The target is a Dabb family protein from Spirosoma, or possibly one domain of it: MFVHTVFFWLHHPESQDDHTALRAGLETLKAVTEITTVYIGTPAETRRPVIDHSYDFALTLVFADQAAHDVYQTHPVHLAFVDKCAHLWQRVQIYDAVS

The starting binder is a nanobody, numbered sequentially along its chain: EVQLVESGGGLVQPGGSLRLSCAASGRTDIIRGMAWFRQAPGQEREFVAGIRIVLGKTLYADSVRGRFTNSRDNSKNTLYLQMNSLRAEDTAVYYCAAENFPYNKDEFREEDVDYWGQGTLVTVSS

Folding the sequences together gives this model.
């Protein structure tokens, strides 16, 4: 199992329109059949020093294996999402895990 | 796979000009940013100039702003660096870099680069 987790920081985190636009873009990724599971979230209200709640969106994608993840990375749906939405974020951070 | 091939390096006097080229081949449809980095002897590799392909945004290191111009020929998948008013401190190996994802809007970081060229040497000497 390959788990691809992505954190997004918006360029304008105060903009509700930008939140809506990024959410809509992330929802389009559900069309990629190589993805077993999609979670789209925002920071929880938990507050311990170890918890980074500074991001605006979290995306978790589960794949059967790395090969499925690599297909996703060059998939036309993923590329279109990046092209349409990249102007919305200031920074992205990725964590990949295997089990 | 993506391959990047630099050319145009050489020896030039201070105040002179040089134009570097980087030709990209292979899976160039996945590239979303291209940049130049440079490394002087005994120094860490540093960002010089870059372009966000879809966004069209061009970024420059402060040390080269106003002297270097980064541009791209979309039809040839070729990145150019026009270097004017060259100084001794510009002496370095210049590397072409490509990244598949715009991880950071305002900077290109070495750790985000997916593909590197072999480098081309620029020597600025009187």
């Amino acid at each position: 199992m390959f788990v691809h987790t992505v954190f997004f920081w918006l360029h304008h985190p105060e903009s509700q329109d930008d939140h809506t636009a990024l959410r809509a873009g992330l929802e389009t990724l559900k069309a990629v059949t190589e993805i077993t599971t999609v979670y789209i979230g925002t920071p929880a209200e938990t507050r311990r020093p170890v918890i980074d709640h500074s991001y605006d969106f979290a995306l978790t994608l589960v794949f059967a294996d790395q090969a499925a993840h690599d297909v996703y990375q060059t998939h036309p749906v993923h590329l279109a999402f990046v092209d349409k939405c990249a102007h919305l974020w200031q920074r992205v951070q990725i964590y990949d895990a295997v089990s | 796979e993506v391959q990047l091939v630099e050319s145009g390096g050489g020896l030039v006097q201070p105040g002179g000009s040089l134009r570097l080229s980087c030709a990209a081949s292979g899976r160039t449809d996945i590239i979303r940013g291209m940049a130049w980095f440079r490394q002087a002897p005994g120094q860490e590799r540093e960002f010089v100039a870059g372009i966000r392909i879809v966004l069209g945004k061009t970024l420059y290191a402060d040390s080269v702003r106003g002297r270097f111009t980064n541009s791209r020929d979309n039809s040839k998948n070729t990145l150019y660096l026009q270097m004017n008013s060259l100084r001794a401190e510009d002496t370095a190996v210049y590397y072409c870099a490509a990244e598949n994802f715009p991880y950071n809007k305002d900077e290109f970081r070495e750790e985000d680069v997916d593909y590197w060229g072999q480098g081309t040497l620029v020597t600025v000497s009187s």

All structures and binding changes described here are computed predictions, not measurements.

## Mutant 1: D106->T

In the binder's CDR3 loop, D106 forms a hydrogen bond with the target's Q90. With D106->T, the predicted outcome for binding is a steep decline. The mutant has no reliable position on the target, so its contacts cannot tell us why. Threonine is uncharged and branches close to the backbone, and either difference might unsettle the loop. The starting design remains the parent sequence.

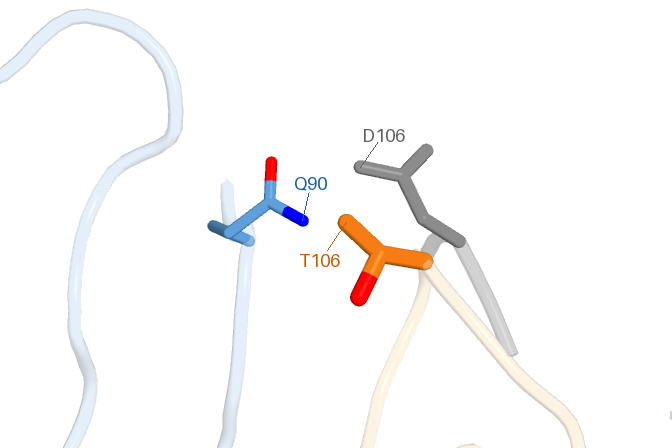
D106->T overlaid on the parent's pose near the target's Q90, with the old side chain in gray, the new one in orange and target residues in blue. The close-ups each come from a single predicted structure, whose polar contacts are dashed; the text follows the consensus of the predictions, so the two can differ.

## Mutant 2: R27->A/F101->G

The binder's R27, in CDR1, only grazes the target's T74, while F101 in CDR3 nestles against the target's V82, W89 and V92. Modeling suggests that, upon R27->A/F101->G, the binder loses much of its affinity. Again, no dependable complex emerges. Glycine strips a large ring from a hydrophobic patch and loosens the backbone, which makes it the natural suspect, although the two substitutions are not tested separately.

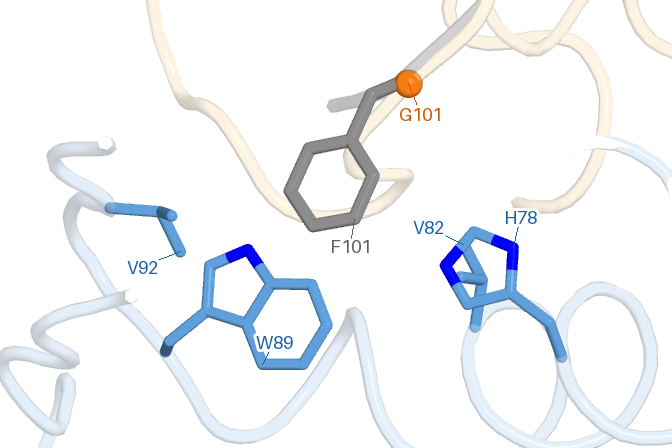
F101->G overlaid on the parent's pose, with the target's H78, V82, W89 and V92.

## Mutant 3: R27->I/P102->V

This mutant pairs the binder's peripheral R27 with P102, a CDR3 residue that rests against the target's V82 and A86 and makes a backbone hydrogen bond to W89. Against the target, R27->I/P102->V makes for a better predicted binder and becomes the parent sequence.

I27 has no consistent contact with the target. V102 keeps A86 and the hydrogen bond but gives up V82. Elsewhere, the binder's N104 settles against the target's R91, and its K105 leaves H11. These shifts do not clearly explain the gain, and neither substitution can take the credit.

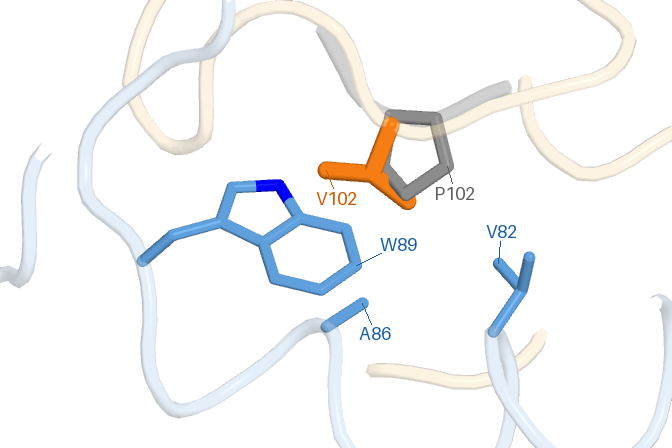
P102->V beside the target's V82, A86 and W89.

## Mutant 4: V54->A/K105->T

In CDR2, the binder's V54 touches the target's D83. Its K105, in CDR3, lies against Q90, pairs with it backbone to backbone, and hydrogen bonds to the backbone of H87. If the binder takes on V54->A/K105->T, its engagement will likely be enhanced, and both substitutions are carried forward.

A54 still touches D83. T105 keeps the backbone pairing, sits against W89, and hydrogen bonds to H11 and the backbone of W89 and Q90. The binder's F101 also picks up the target's H78. A short hydroxyl side chain may suit these nearby polar groups, though the alanine could contribute too. D106 loses its hydrogen bond to Q90, so that bond appears dispensable here.

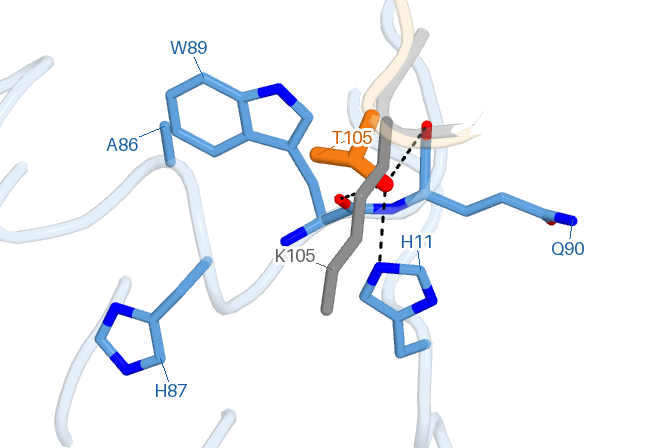
K105->T among the target's H11, A86, H87, W89 and Q90.

## Mutant 5: R32->K/Y103->L

The binder's R32, in CDR1, lies along the target's L79, V82 and D83 and forms a salt bridge with D83. Y103, in CDR3, pairs with the backbone of the target's V92 and covers I94. For R32->K/Y103->L, the computed result is a large loss of binding relative to the parent sequence.

Surprisingly, most contacts survive. K32 keeps the salt bridge and adds a hydrogen bond to the backbone of L79, while L103 keeps the backbone pairing and touches both V92 and I94. The binder's N104 does lose R91, but the contacts hardly account for so large a drop.

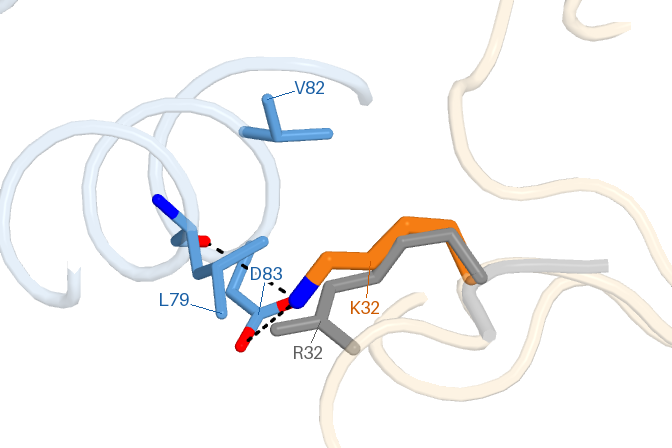
R32->K with the target's L79, V82 and D83.

## Mutant 6: R32->Y

Here the only substitution is at the binder's R32, the charged partner of the target's D83. If R32->Y is engineered in, the target is expected to find the nanobody a much looser partner. Y32 still leans on L79 and V82, but the salt bridge is gone. Covering the hydrophobic part of this helix seems insufficient without a positive charge to meet the aspartate.

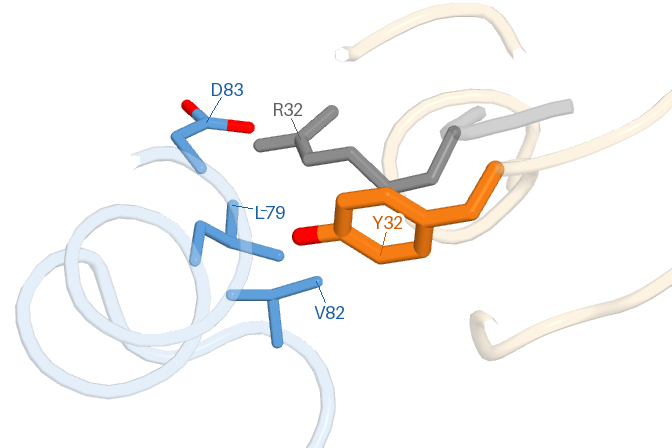
R32->Y next to the target's L79, V82 and D83.

## Mutant 7: V102->I

The binder's V102 touches the target's A86 and hydrogen bonds to W89 through the backbone. With V102->I, the predicted outcome is a decline in binding, so valine stays. I102 keeps both interactions and reaches V82 as well. The contacts do not explain the loss, but they show that touching more of the target need not help.

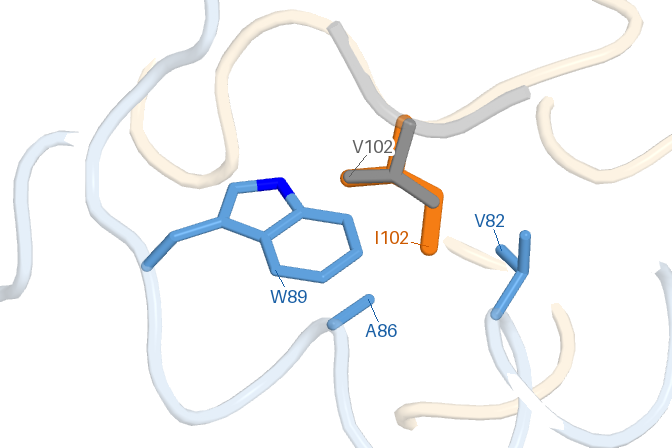
V102->I beside the target's V82, A86 and W89.

## Mutant 8: R32->I/Y103->W

The binder's R32 supplies the salt bridge to the target's D83, and its Y103 lies along V92 and I94. Modeling suggests that, upon R32->I/Y103->W, affinity falls sharply. The mutant finds no convincing way to sit on the target. Isoleucine cannot form the salt bridge, which could be reason enough, so we learn little about tryptophan at 103.

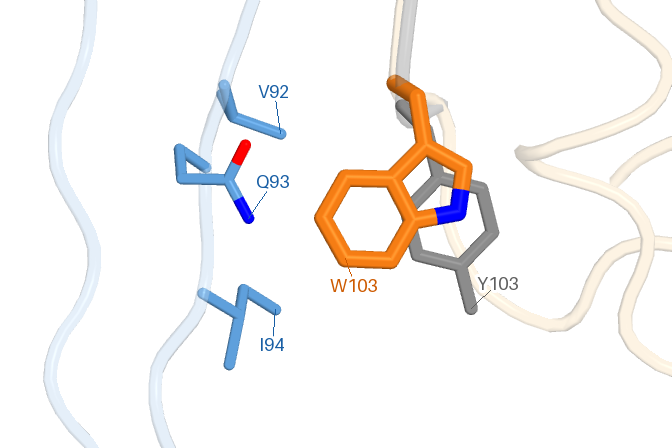
Y103->W with the target's V92, Q93 and I94.

## Mutant 9: R32->N/D106->T

In the current parent sequence, R32 still bridges to the target's D83, while D106 only brushes the target's H11 and Q90. R32->N/D106->T makes for a far worse binder in the prediction.

T106 stays similarly marginal, and N32 makes only glancing contact with V82. The binder's A54 and N104 lose their target contacts, its L55 gains A86, and its R109 comes near the target's R91, which is also positive. The missing salt bridge and that repulsion are plausible causes, but D106->T also fared badly alone.

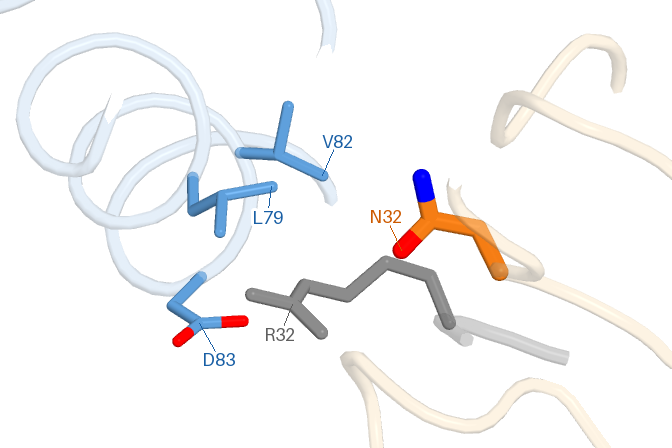
R32->N near the target's L79, V82 and D83.

## Mutant 10: I30->L/Y103->N

The binder's I30, in CDR1, rests on the target's T74, and its Y103 covers I94 while pairing with the backbone of V92. If the binder takes on I30->L/Y103->N, its engagement will likely be severely impaired. The modeled placement is too uncertain to read contacts from. Small, polar asparagine looks like a poor cover for a hydrophobic strand, though the change of shape at 30 may also matter.

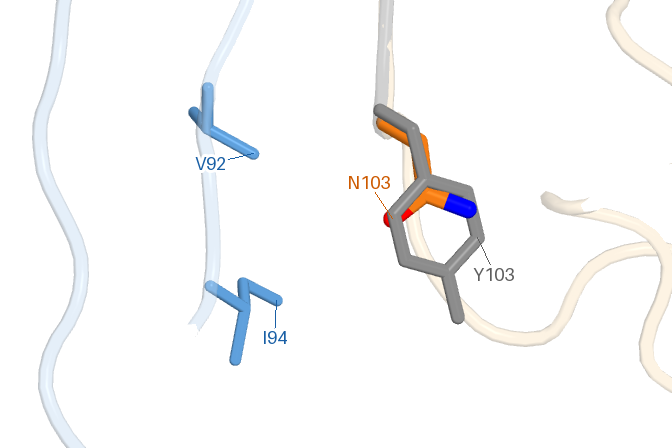
Y103->N overlaid on the parent's pose, with the target's V92 and I94.

## Mutant 11: L55->F

The binder's L55, in CDR2, sits against the target's H87. For L55->F, the computed result is weaker binding than the parent sequence. F55 keeps H87 and adds A86, but across the interface the binder's Y103 loses I94. The larger ring may nudge the nanobody enough to trade a useful contact for a less useful one.

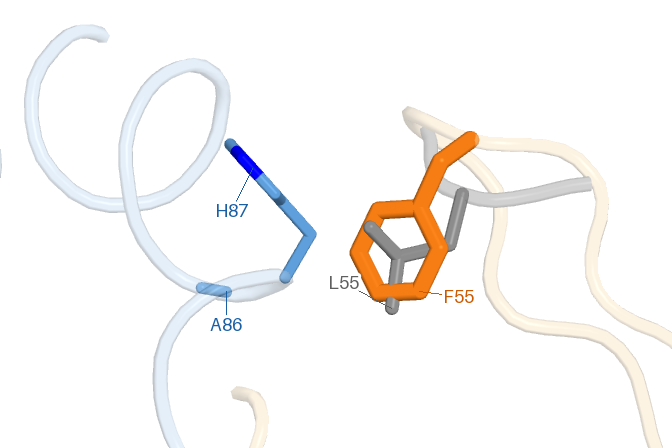
L55->F against the target's A86 and H87.

## Mutant 12: R32->I/T105->N

Alongside the binder's salt-bridging R32, this mutant changes T105, which hydrogen bonds to the target's H11 and the backbone of W89 and Q90. With R32->I/T105->N engineered in, the target is expected to find a much looser partner.

I32 retains only V82. N105 keeps the backbone pairing with Q90 and hydrogen bonds to the backbone of A86 and W89, but no longer to H11. Both positions lose a polar interaction, and either loss could contribute.

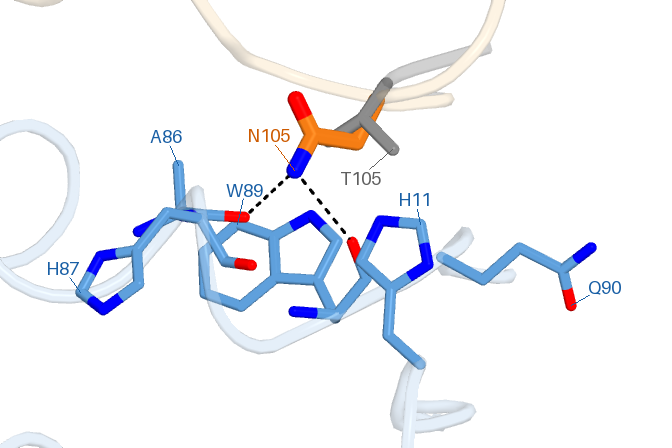
T105->N among the target's H11, A86, H87, W89 and Q90.

## Mutant 13: V102->P

V102->P restores the binder's original residue in place of a valine that touches the target's A86 and hydrogen bonds to W89. The predicted outcome for binding is an improvement, and this becomes the parent sequence.

P102 keeps the backbone hydrogen bond and fits against V82, A86 and W89. The binder's D106 regains its hydrogen bond to Q90, while F101 lets go of H78. Since isoleucine also reached V82 without benefit, proline's advantage may lie in how its ring shapes and stiffens the loop. The result also hints that R27->I drove the gain in mutant 3, though the surrounding sequence has since changed.

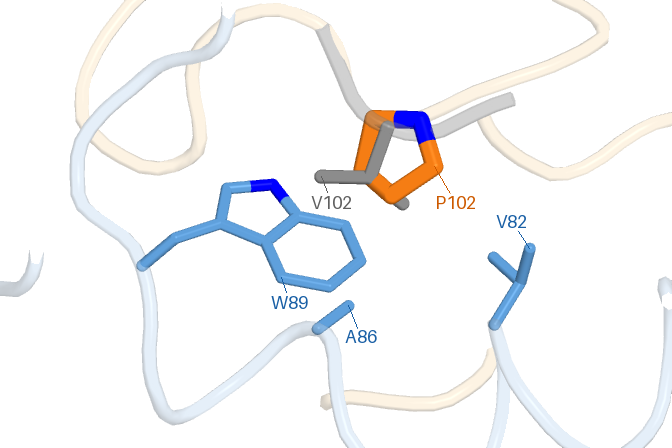
V102->P beside the target's V82, A86 and W89.

## Mutant 14: R32->K

The binder's R32 spans the target's L79, V82 and D83, and this time lysine replaces it with no accompanying substitution. Modeling suggests that, upon R32->K, the binder loses affinity. K32 keeps the salt bridge and still touches L79 and V82, which may be why the drop is milder than with tyrosine. Charge is apparently only part of the requirement, and arginine's broad, flat tip may fit this helix better.

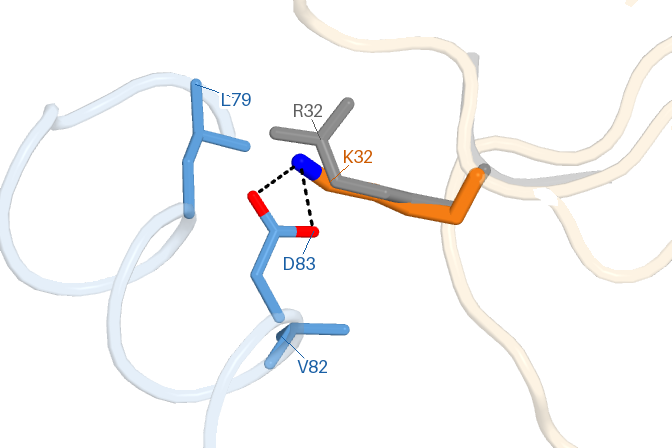
R32->K alongside the target's L79, V82 and D83.

## Mutant 15: A54->K/T105->H

The binder's A54 touches the target's D83, and its T105 hydrogen bonds to H11, W89 and Q90. Against the target, A54->K/T105->H makes for a much worse predicted binder.

K54 touches D83 without forming a salt bridge. H105 lies against H11 and Q90, but of the hydrogen bonds only the backbone pairing with Q90 remains. The binder's R32 also loses V82, and its N104 loses R91. Either larger side chain could be crowding the interface.

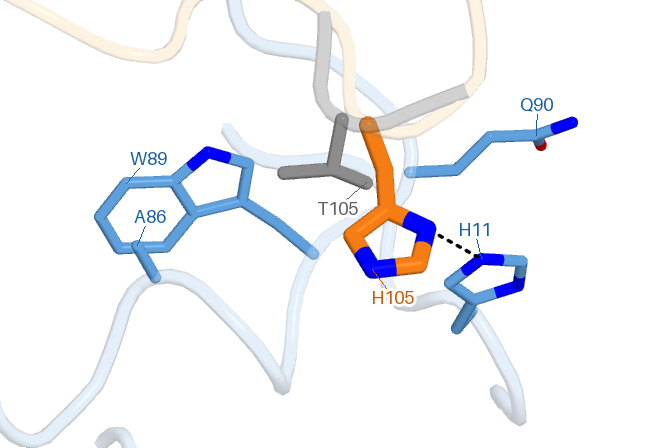
T105->H with the target's H11, A86, W89 and Q90.

## Mutant 16: Y103->K

The binder's Y103 pairs with the backbone of the target's V92 and lays its ring on I94. If the binder takes on Y103->K, its engagement will likely be impaired.

K103 keeps the pairing and touches V92 but leaves I94, while the binder's N104 and D106 lose their interactions with R91 and Q90. A flexible, charged chain probably covers this hydrophobic strand less well than a flat ring does.

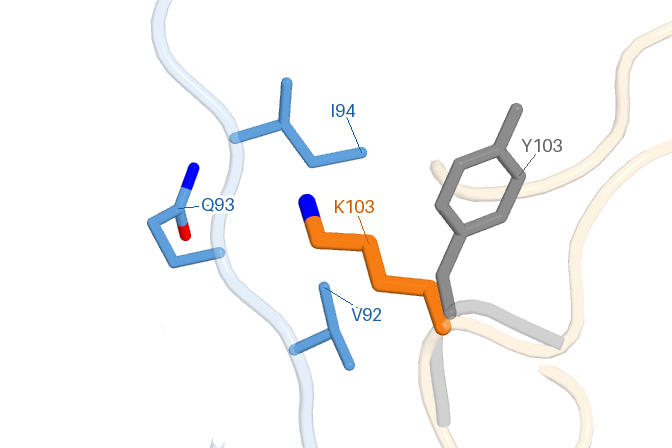
Y103->K over the target's V92, Q93 and I94.

## Mutant 17: T105->K

T105->K returns the starting lysine to the binder position that hydrogen bonds with the target's H11 and the backbone of W89 and Q90. The computed result is a large loss of binding relative to the parent sequence.

K105 rests against H11 and Q90 and keeps the backbone pairing, but threonine's other hydrogen bonds vanish. This isolates threonine's value in the current design and suggests that it contributed to the gain in mutant 4.

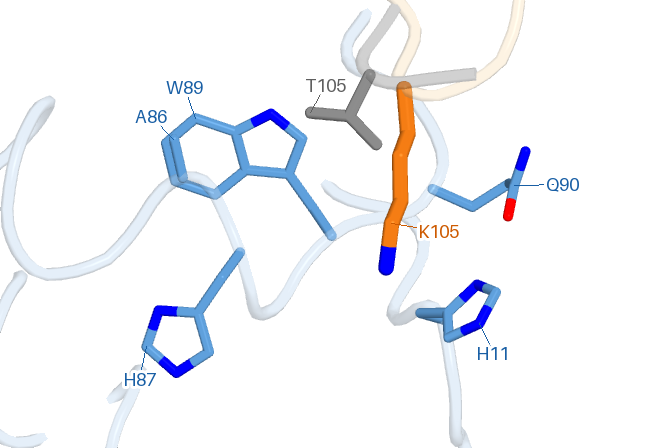
T105->K among the target's H11, A86, H87, W89 and Q90.

## What this target wants from a binder

The best design is mutant 13, which carries R27->I/V54->A/K105->T. It has a confidently modeled interface and is predicted to bind far better than the starting nanobody.

Its sequence is: EVQLVESGGGLVQPGGSLRLSCAASGITDIIRGMAWFRQAPGQEREFVAGIRIALGKTLYADSVRGRFTNSRDNSKNTLYLQMNSLRAEDTAVYYCAAENFPYNTDEFREEDVDYWGQGTLVTVSS

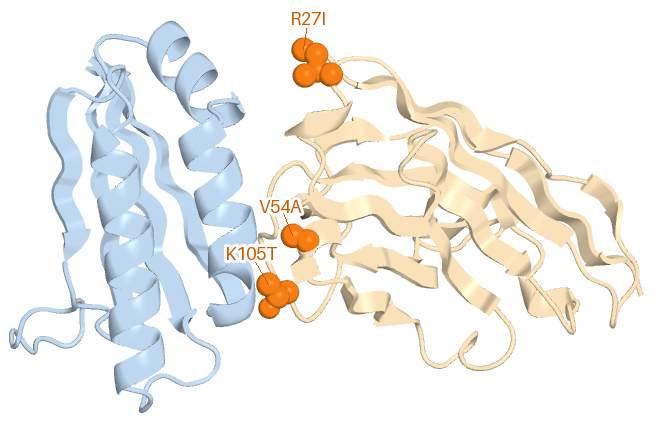
The final complex, with the target in pale blue, the binder in pale orange and the side chains that differ from the start as orange spheres.

The predictions favor a CDR3 that runs along the target's strand, with binder positions 103 and 105 pairing with the backbone of V92 and Q90. At 105 they favor threonine, whose small polar side chain suits H11 and the nearby backbone. Proline is preferred at 102, against V82, A86 and W89, and tyrosine at 103, over I94. F101, on the hydrophobic patch of V82, W89 and V92, and D106, beside Q90, both look worth keeping.

On the target's helical surface, the predictions favor arginine at binder position 32, lying across L79 and V82 and bridging to D83. Leucine suits 55, next to H87. The best design also has I30 against T74, A54 against D83, and I27 with no steady contact, though none of these is tested alone.

The changes to avoid are removing the charge at 32 or even swapping in lysine, placing a long side chain at 105 or lysine at 103, and adding bulk at 55 or 102 merely to touch more of the target.